Engineer: A proline sits within one of the target's helices, right where the binder lands. What does it offer a binder?

Analyst: A small nonpolar ring that side chains can rest against, with leucines nearby and serines and acidic residues around it. The target is NADH dehydrogenase subunit E from Rhodobacterales, possibly just one domain of it. Every structure and binding change here is a computational prediction, and none is an experimental observation.

Engineer: The target sequence is: MKKIAFACAALGMTAACVMPPKDVTQQDLEQFDAAVASIGCDLVGESDYLPVELQTGLTREKLLEVASYKVSTDEAVSLENGGVRLVTGVCTPKEV

The starting binder, a 64-residue minibinder, is: SNEEEEELEEEAEELLEILRYFAREFARYFAAGLAGTEEYRRLRRNFRRYYRRYEAVRRRLEQQ

How do they meet?

Analyst: Through two binder helices. On the first, Arg20 touches the target's Leu54, Ala23 and Phe26 meet that proline, Pro51, and Phe30 lies over Ala37, Ser38 and Val90. On the second, Tyr40 and Arg44 hydrogen-bond to the target's backbone at Ser38 and Ile39, Phe47 rests on Pro51, and Tyr51 and Tyr54 contact Leu50. Each design is compared with the parent, the best one so far.

Engineer: What does F30H+R44K do to the starting binder?

Analyst: The modelled interaction gets much weaker, and the parent stays. No reliable pose emerges to show what replaces Phe30's packing or Arg44's backbone bond to the target's Ile39. With both changed together, neither can be singled out.

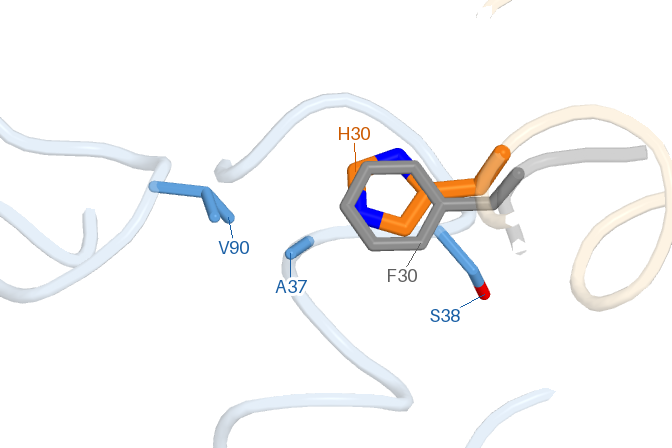
F30H beside the target's Ala37, Ser38 and Val90, with the old side chain gray, the new one orange and target residues blue. Dashes in these pictures mark polar contacts in a single prediction; only those that persist from model to model count as bonds in the text.

Engineer: And A23Y, on the first helix?

Analyst: It greatly weakens the modelled interaction and is dropped. Ala23 nestles against the target's Pro51 and Leu54, with a backbone hydrogen bond to Gln55. The tyrosine design has no dependable pose; probably the helices sit too close here for a large ring.

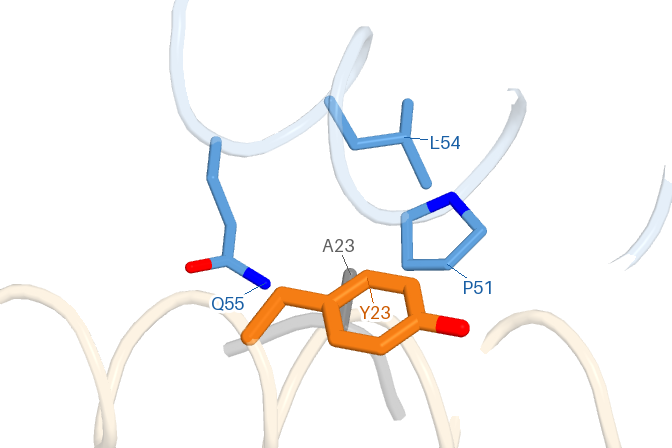
A23Y with the target's Pro51, Leu54 and Gln55.

Engineer: How does Y51K fare?

Analyst: The modelled interaction weakens, so the parent stands. The binder's Tyr51 lies across the target's Glu46, Ser47 and Leu50. Lysine might seem to complement the glutamate, but its placement is uncertain, and a flexible charged chain presumably covers this patch less well than a ring.

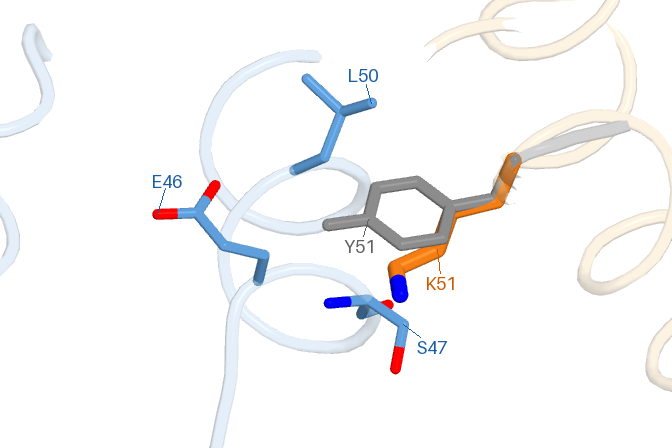
Y51K overlaid on the parent's pose, with the target's Glu46, Ser47 and Leu50.

Engineer: What about F26L?

Analyst: The modelled interaction is far weaker, and Phe26 stays. Its ring rests on the target's Pro51, whereas the leucine design finds no trustworthy arrangement. Being hydrophobic seems insufficient, perhaps because proline stacks well against a flat aromatic face.

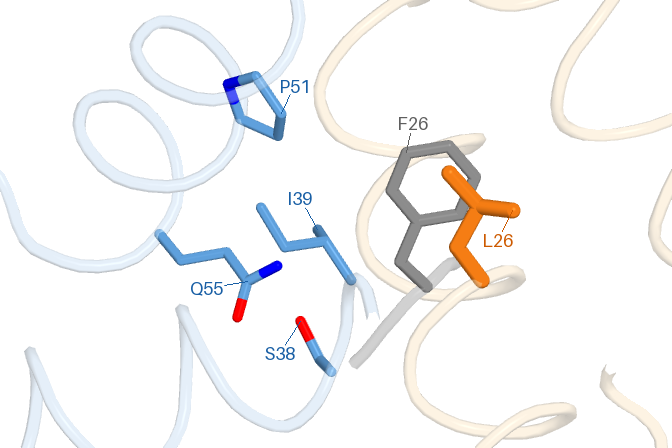
F26L with the target's Ser38, Ile39, Pro51 and Gln55.

Engineer: What happens with Y51F?

Analyst: The modelled interaction gets much stronger, and this becomes the parent. Phenylalanine touches the same target residues, Glu46, Ser47 and Leu50, while the binder's Phe26 gains contact with Ile39. The tyrosine hydroxyl has no predicted hydrogen bond to the target, so removing it may spare the cost of shedding water or let the helices settle better.

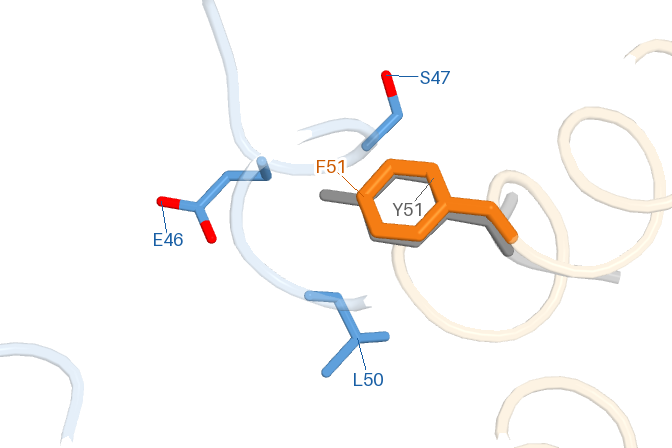
Y51F with the target's Glu46, Ser47 and Leu50.

Engineer: And R48H, on the second helix?

Analyst: That strengthens the modelled interaction and is carried forward with Phe51. Arg48 has no consistent contact with the target, and histidine only grazes Ser47. So faint a contact does not really explain the gain.

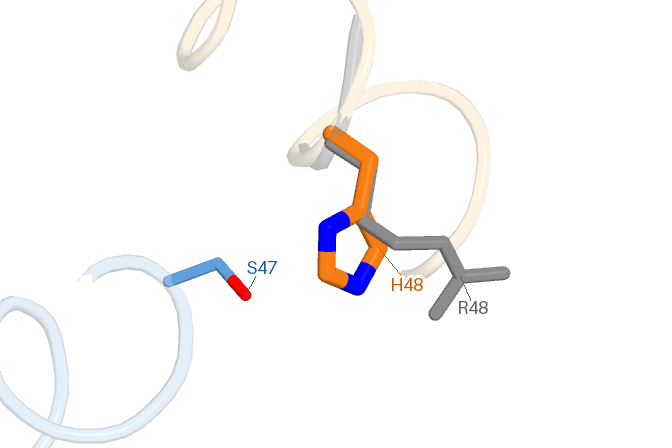
R48H with the target's Ser47.

Engineer: What does F30H do alone on this parent?

Analyst: The modelled interaction is essentially unchanged, so Phe30 remains. Histidine keeps the target's Ala37 and Ser38 and trades Val90 for Ala34, suggesting that a more polar ring can serve here. That casts suspicion on R44K in the earlier pair, but the parent differs and R44K is never seen alone.

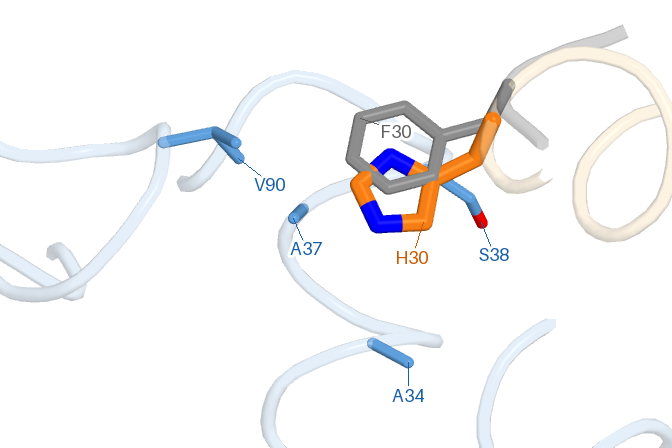
F30H with the target's Ala34, Ala37, Ser38 and Val90.

Engineer: How about A27R?

Analyst: The modelled interaction holds about level, and the parent is kept. Ala27 just brushes the target's Ser38 and Gln55. Arginine hydrogen-bonds to Gln31 and Gln55 and lies against Ala34, but those bonds may only repay the cost of displacing water and restraining a long side chain.

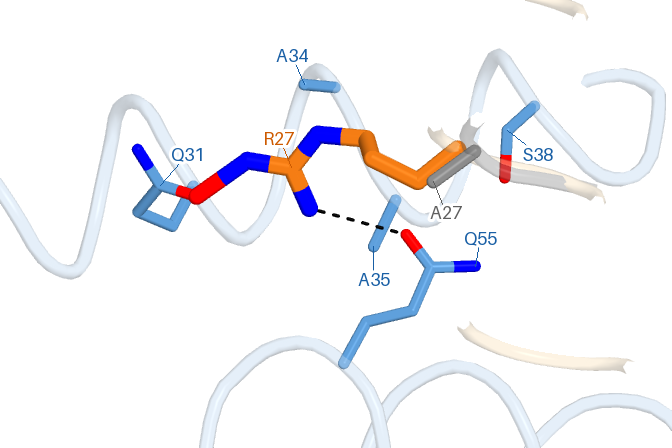
A27R with the target's Gln31, Ala34, Ala35, Ser38 and Gln55.

Engineer: What comes of F26N?

Analyst: A weaker modelled interaction, so it is set aside. Asparagine bonds to the backbone of the target's Ser38 but gives up the ring's packing on Ile39 and Pro51, and the binder's Ala23 loses its backbone bond to Gln55. Together with the leucine result, this suggests that the aromatic ring itself matters.

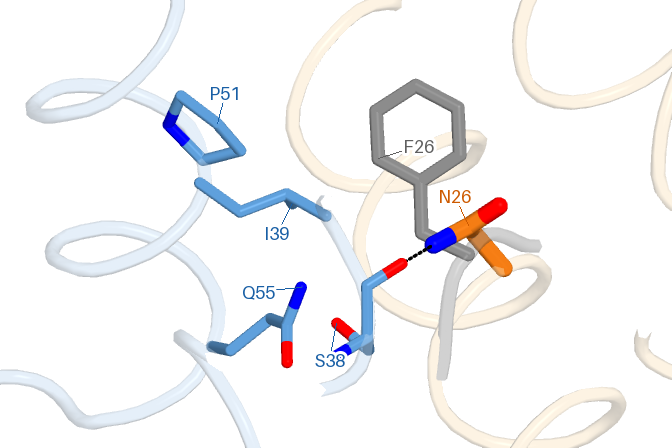
F26N with the target's Ser38, Ile39, Pro51 and Gln55.

Engineer: And F51N?

Analyst: The modelled interaction weakens sharply, and Phe51 stays. Of the ring's target partners, asparagine keeps Ser47 and loses Glu46 and Leu50. The binder's Glu55 also comes against Glu46, an acid beside an acid. Lost nonpolar cover is a likely cause.

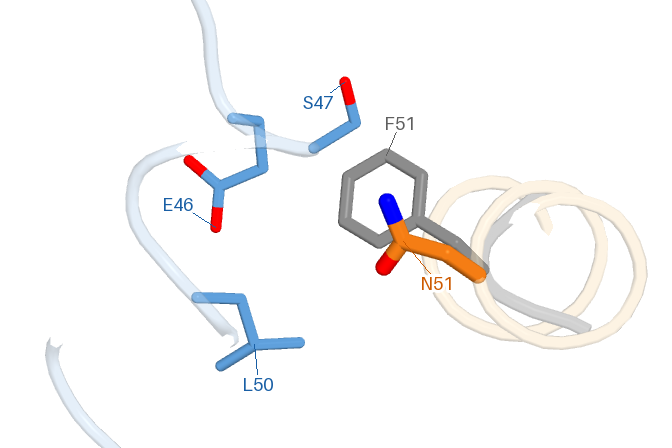
F51N with the target's Glu46, Ser47 and Leu50.

Engineer: What does the pair A23T+F51S give?

Analyst: A much weaker modelled interaction, leaving the parent in place. Threonine still touches the target's Pro51, Leu54 and Gln55, but without alanine's backbone bond. Serine scarcely reaches Leu50, which also loses the binder's Tyr54. The binder's Phe47 picks up Leu50 and Arg44 forms a salt bridge with the target's Asp48, evidently without compensating. Either substitution, or both, could be responsible.

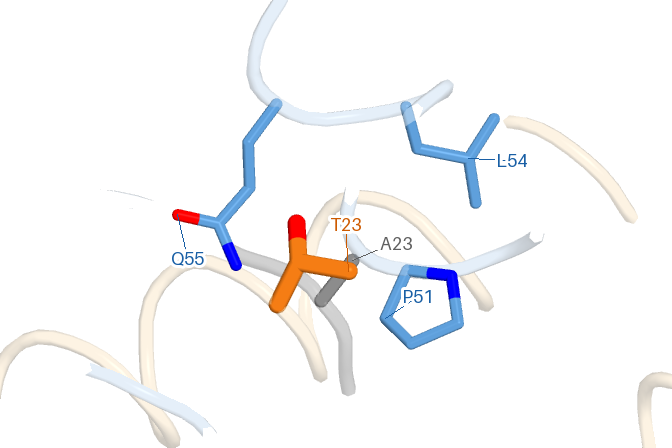
A23T with the target's Pro51, Leu54 and Gln55.

Engineer: How does F51E compare?

Analyst: It makes the modelled interaction far weaker and is discarded. Glutamate hydrogen-bonds to the target's Ser47 and still touches Leu50, but no longer Glu46. The binder's Tyr54 leaves Leu50, while Phe47 gains Leu50 and Leu54. A negative charge plausibly sits poorly between a leucine and another glutamate.

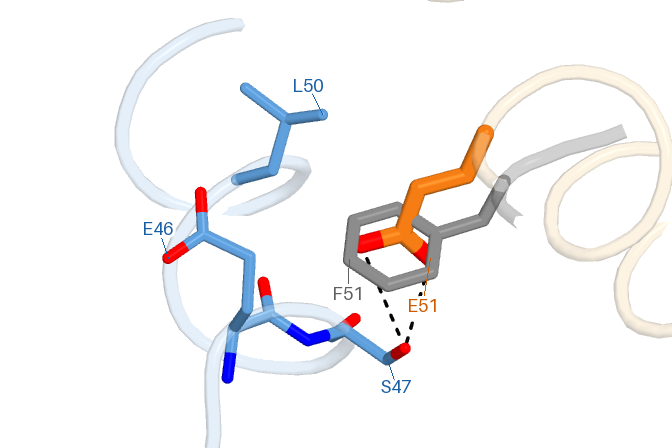
F51E with the target's Glu46, Ser47 and Leu50.

Engineer: And F51H?

Analyst: The modelled interaction drops steeply, so the parent is retained. Histidine touches Glu46, Ser47 and Leu50 just as phenylalanine does. Elsewhere the binder's Phe26 loses the target's Ile39 and Phe30 gains Ala34. The contacts alone say little, but with tyrosine also trailing phenylalanine, I infer that this spot prefers a wholly nonpolar ring.

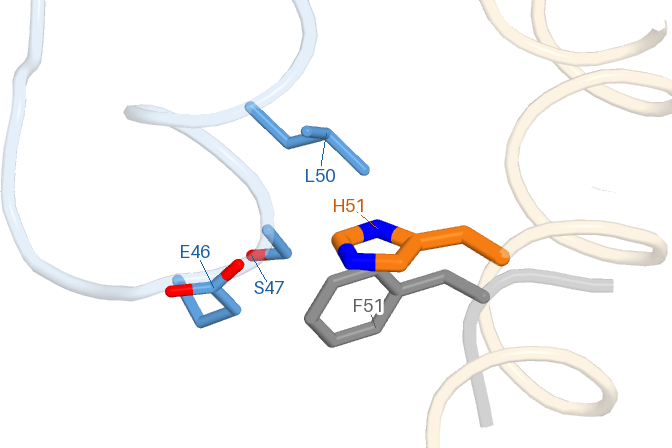
F51H with the target's Glu46, Ser47 and Leu50.

Engineer: What about R20Y, on the first helix?

Analyst: Much weaker in the modelled interaction, so Arg20 stays. Both side chains lean on the target's Leu54, leaving the loss unexplained by contacts. Arginine's flexibility, or its positive charge near an acidic target, might matter.

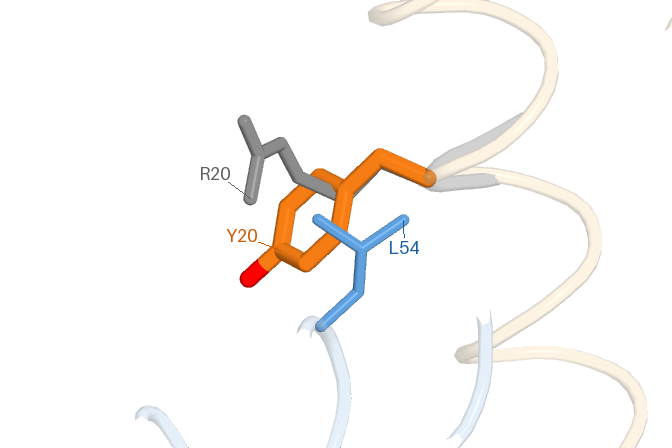
R20Y with the target's Leu54.

Engineer: What is the effect of F47L?

Analyst: The modelled interaction gets far weaker, and the substitution is dropped. The parent's Phe47 lies against the target's Ser47 and Pro51, while the leucine design cannot be placed with confidence. As at binder position 26, leucine may lack the broad face that suits the proline.

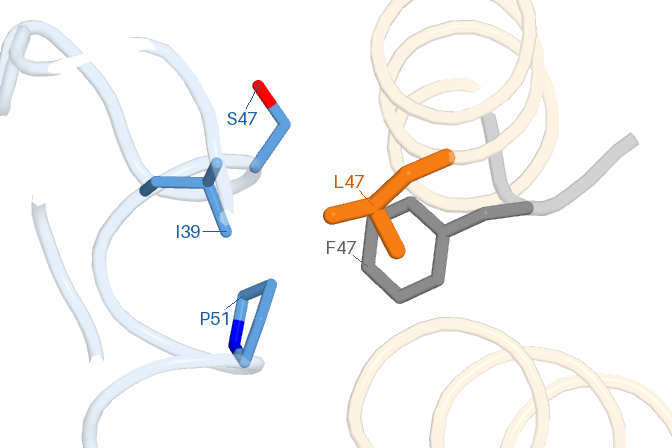
F47L with the target's Ile39, Ser47 and Pro51.

Engineer: And E25Q+A35L?

Analyst: The modelled interaction gets stronger, and both join the parent. Binder position 25 has no lasting target contact as glutamate or glutamine. In the loop between the binder's helices, Leu35 reaches the target's Ser38, where alanine made no steady contact, and Phe30 gains Ala34. The added packing could help, as could removing a negative charge, but the two effects cannot be separated.

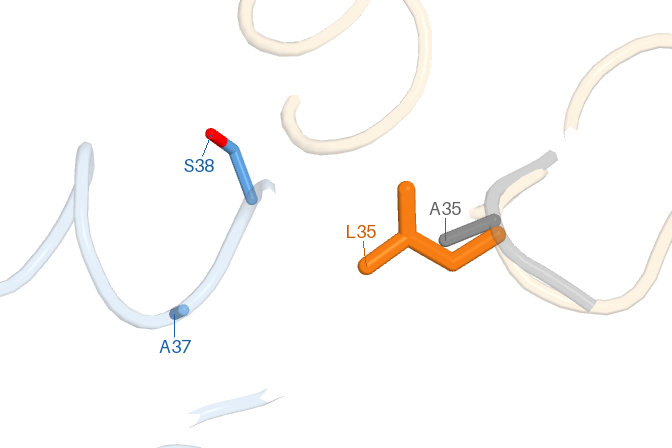
A35L with the target's Ala37 and Ser38.

Engineer: How does F30H behave with that loop leucine present?

Analyst: Again the modelled interaction stays about the same, and Phe30 is kept. Histidine retains the target's Ala34, Ala37 and Ser38 and loses Val90, which suggests that the valine contact contributes little.

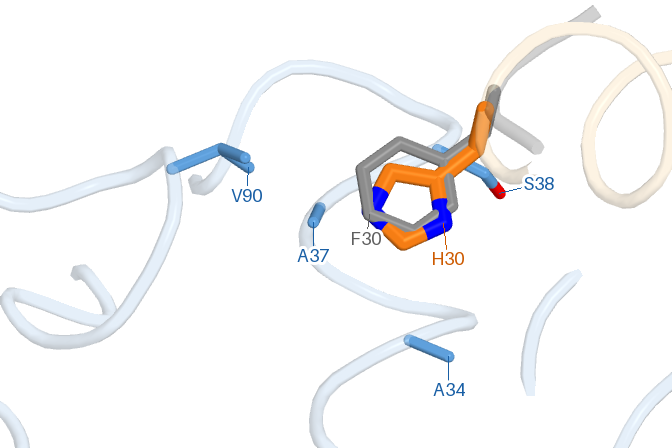
F30H in the Leu35 parent, with the target's Ala34, Ala37, Ser38 and Val90.

Engineer: What does F47W do?

Analyst: It leaves the modelled interaction roughly where it is, so the parent stays. Tryptophan keeps the target's Pro51, adds Leu50 and Leu54, and hydrogen-bonds to Ser47, including its backbone. The binder's His48 bonds to that serine too. A larger aromatic evidently fits, though the contacts do not explain why the additions bring no gain.

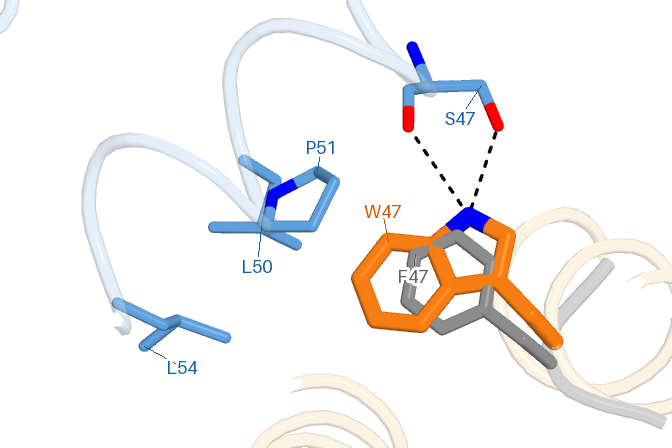
F47W with the target's Ser47, Leu50, Pro51 and Leu54.

Engineer: Which design comes out best overall?

Analyst: The one with E25Q+A35L+R48H+Y51F, whose modelled interaction is much stronger than the starting binder's, with a confidently predicted interface. Its sequence is: SNEEEEELEEEAEELLEILRYFARQFARYFAAGLLGTEEYRRLRRNFHRYFRRYEAVRRRLEQQ

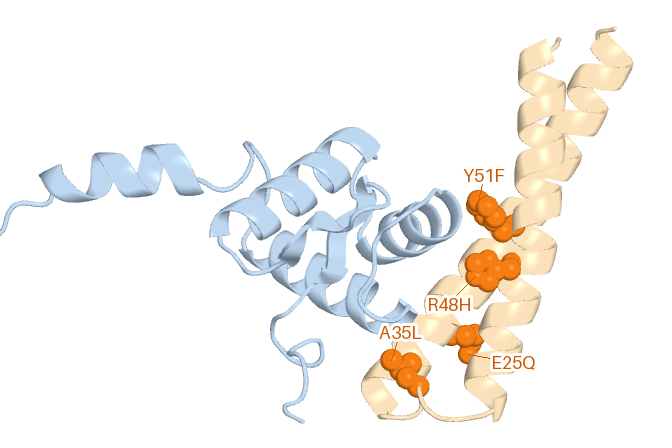
The final complex, with the target pale blue, the binder pale orange and side chains that differ from the start as orange spheres.

Engineer: So what does this target want from a binder?

Analyst: The predictions favor aromatic rings around the target's Pro51: phenylalanine at binder position 26, and phenylalanine or tryptophan at 47. At binder position 51 they favor phenylalanine, covering Glu46, Ser47 and Leu50. Alanine suits the close approach at 23, and arginine outperforms tyrosine at 20. Position 30 accepts phenylalanine or histidine.

They also support keeping His48, and Gln25 and Leu35 as a pair. The binder's Tyr40 and Arg44 supply hydrogen bonds to the target's backbone and Tyr54 helps cover Leu50, though none is varied alone.

The predictions argue against bulk at binder position 23, leucine at 26 or 47, and polar or charged side chains at 51. In these designs, a new hydrogen bond does not make up for losing a well-placed nonpolar ring.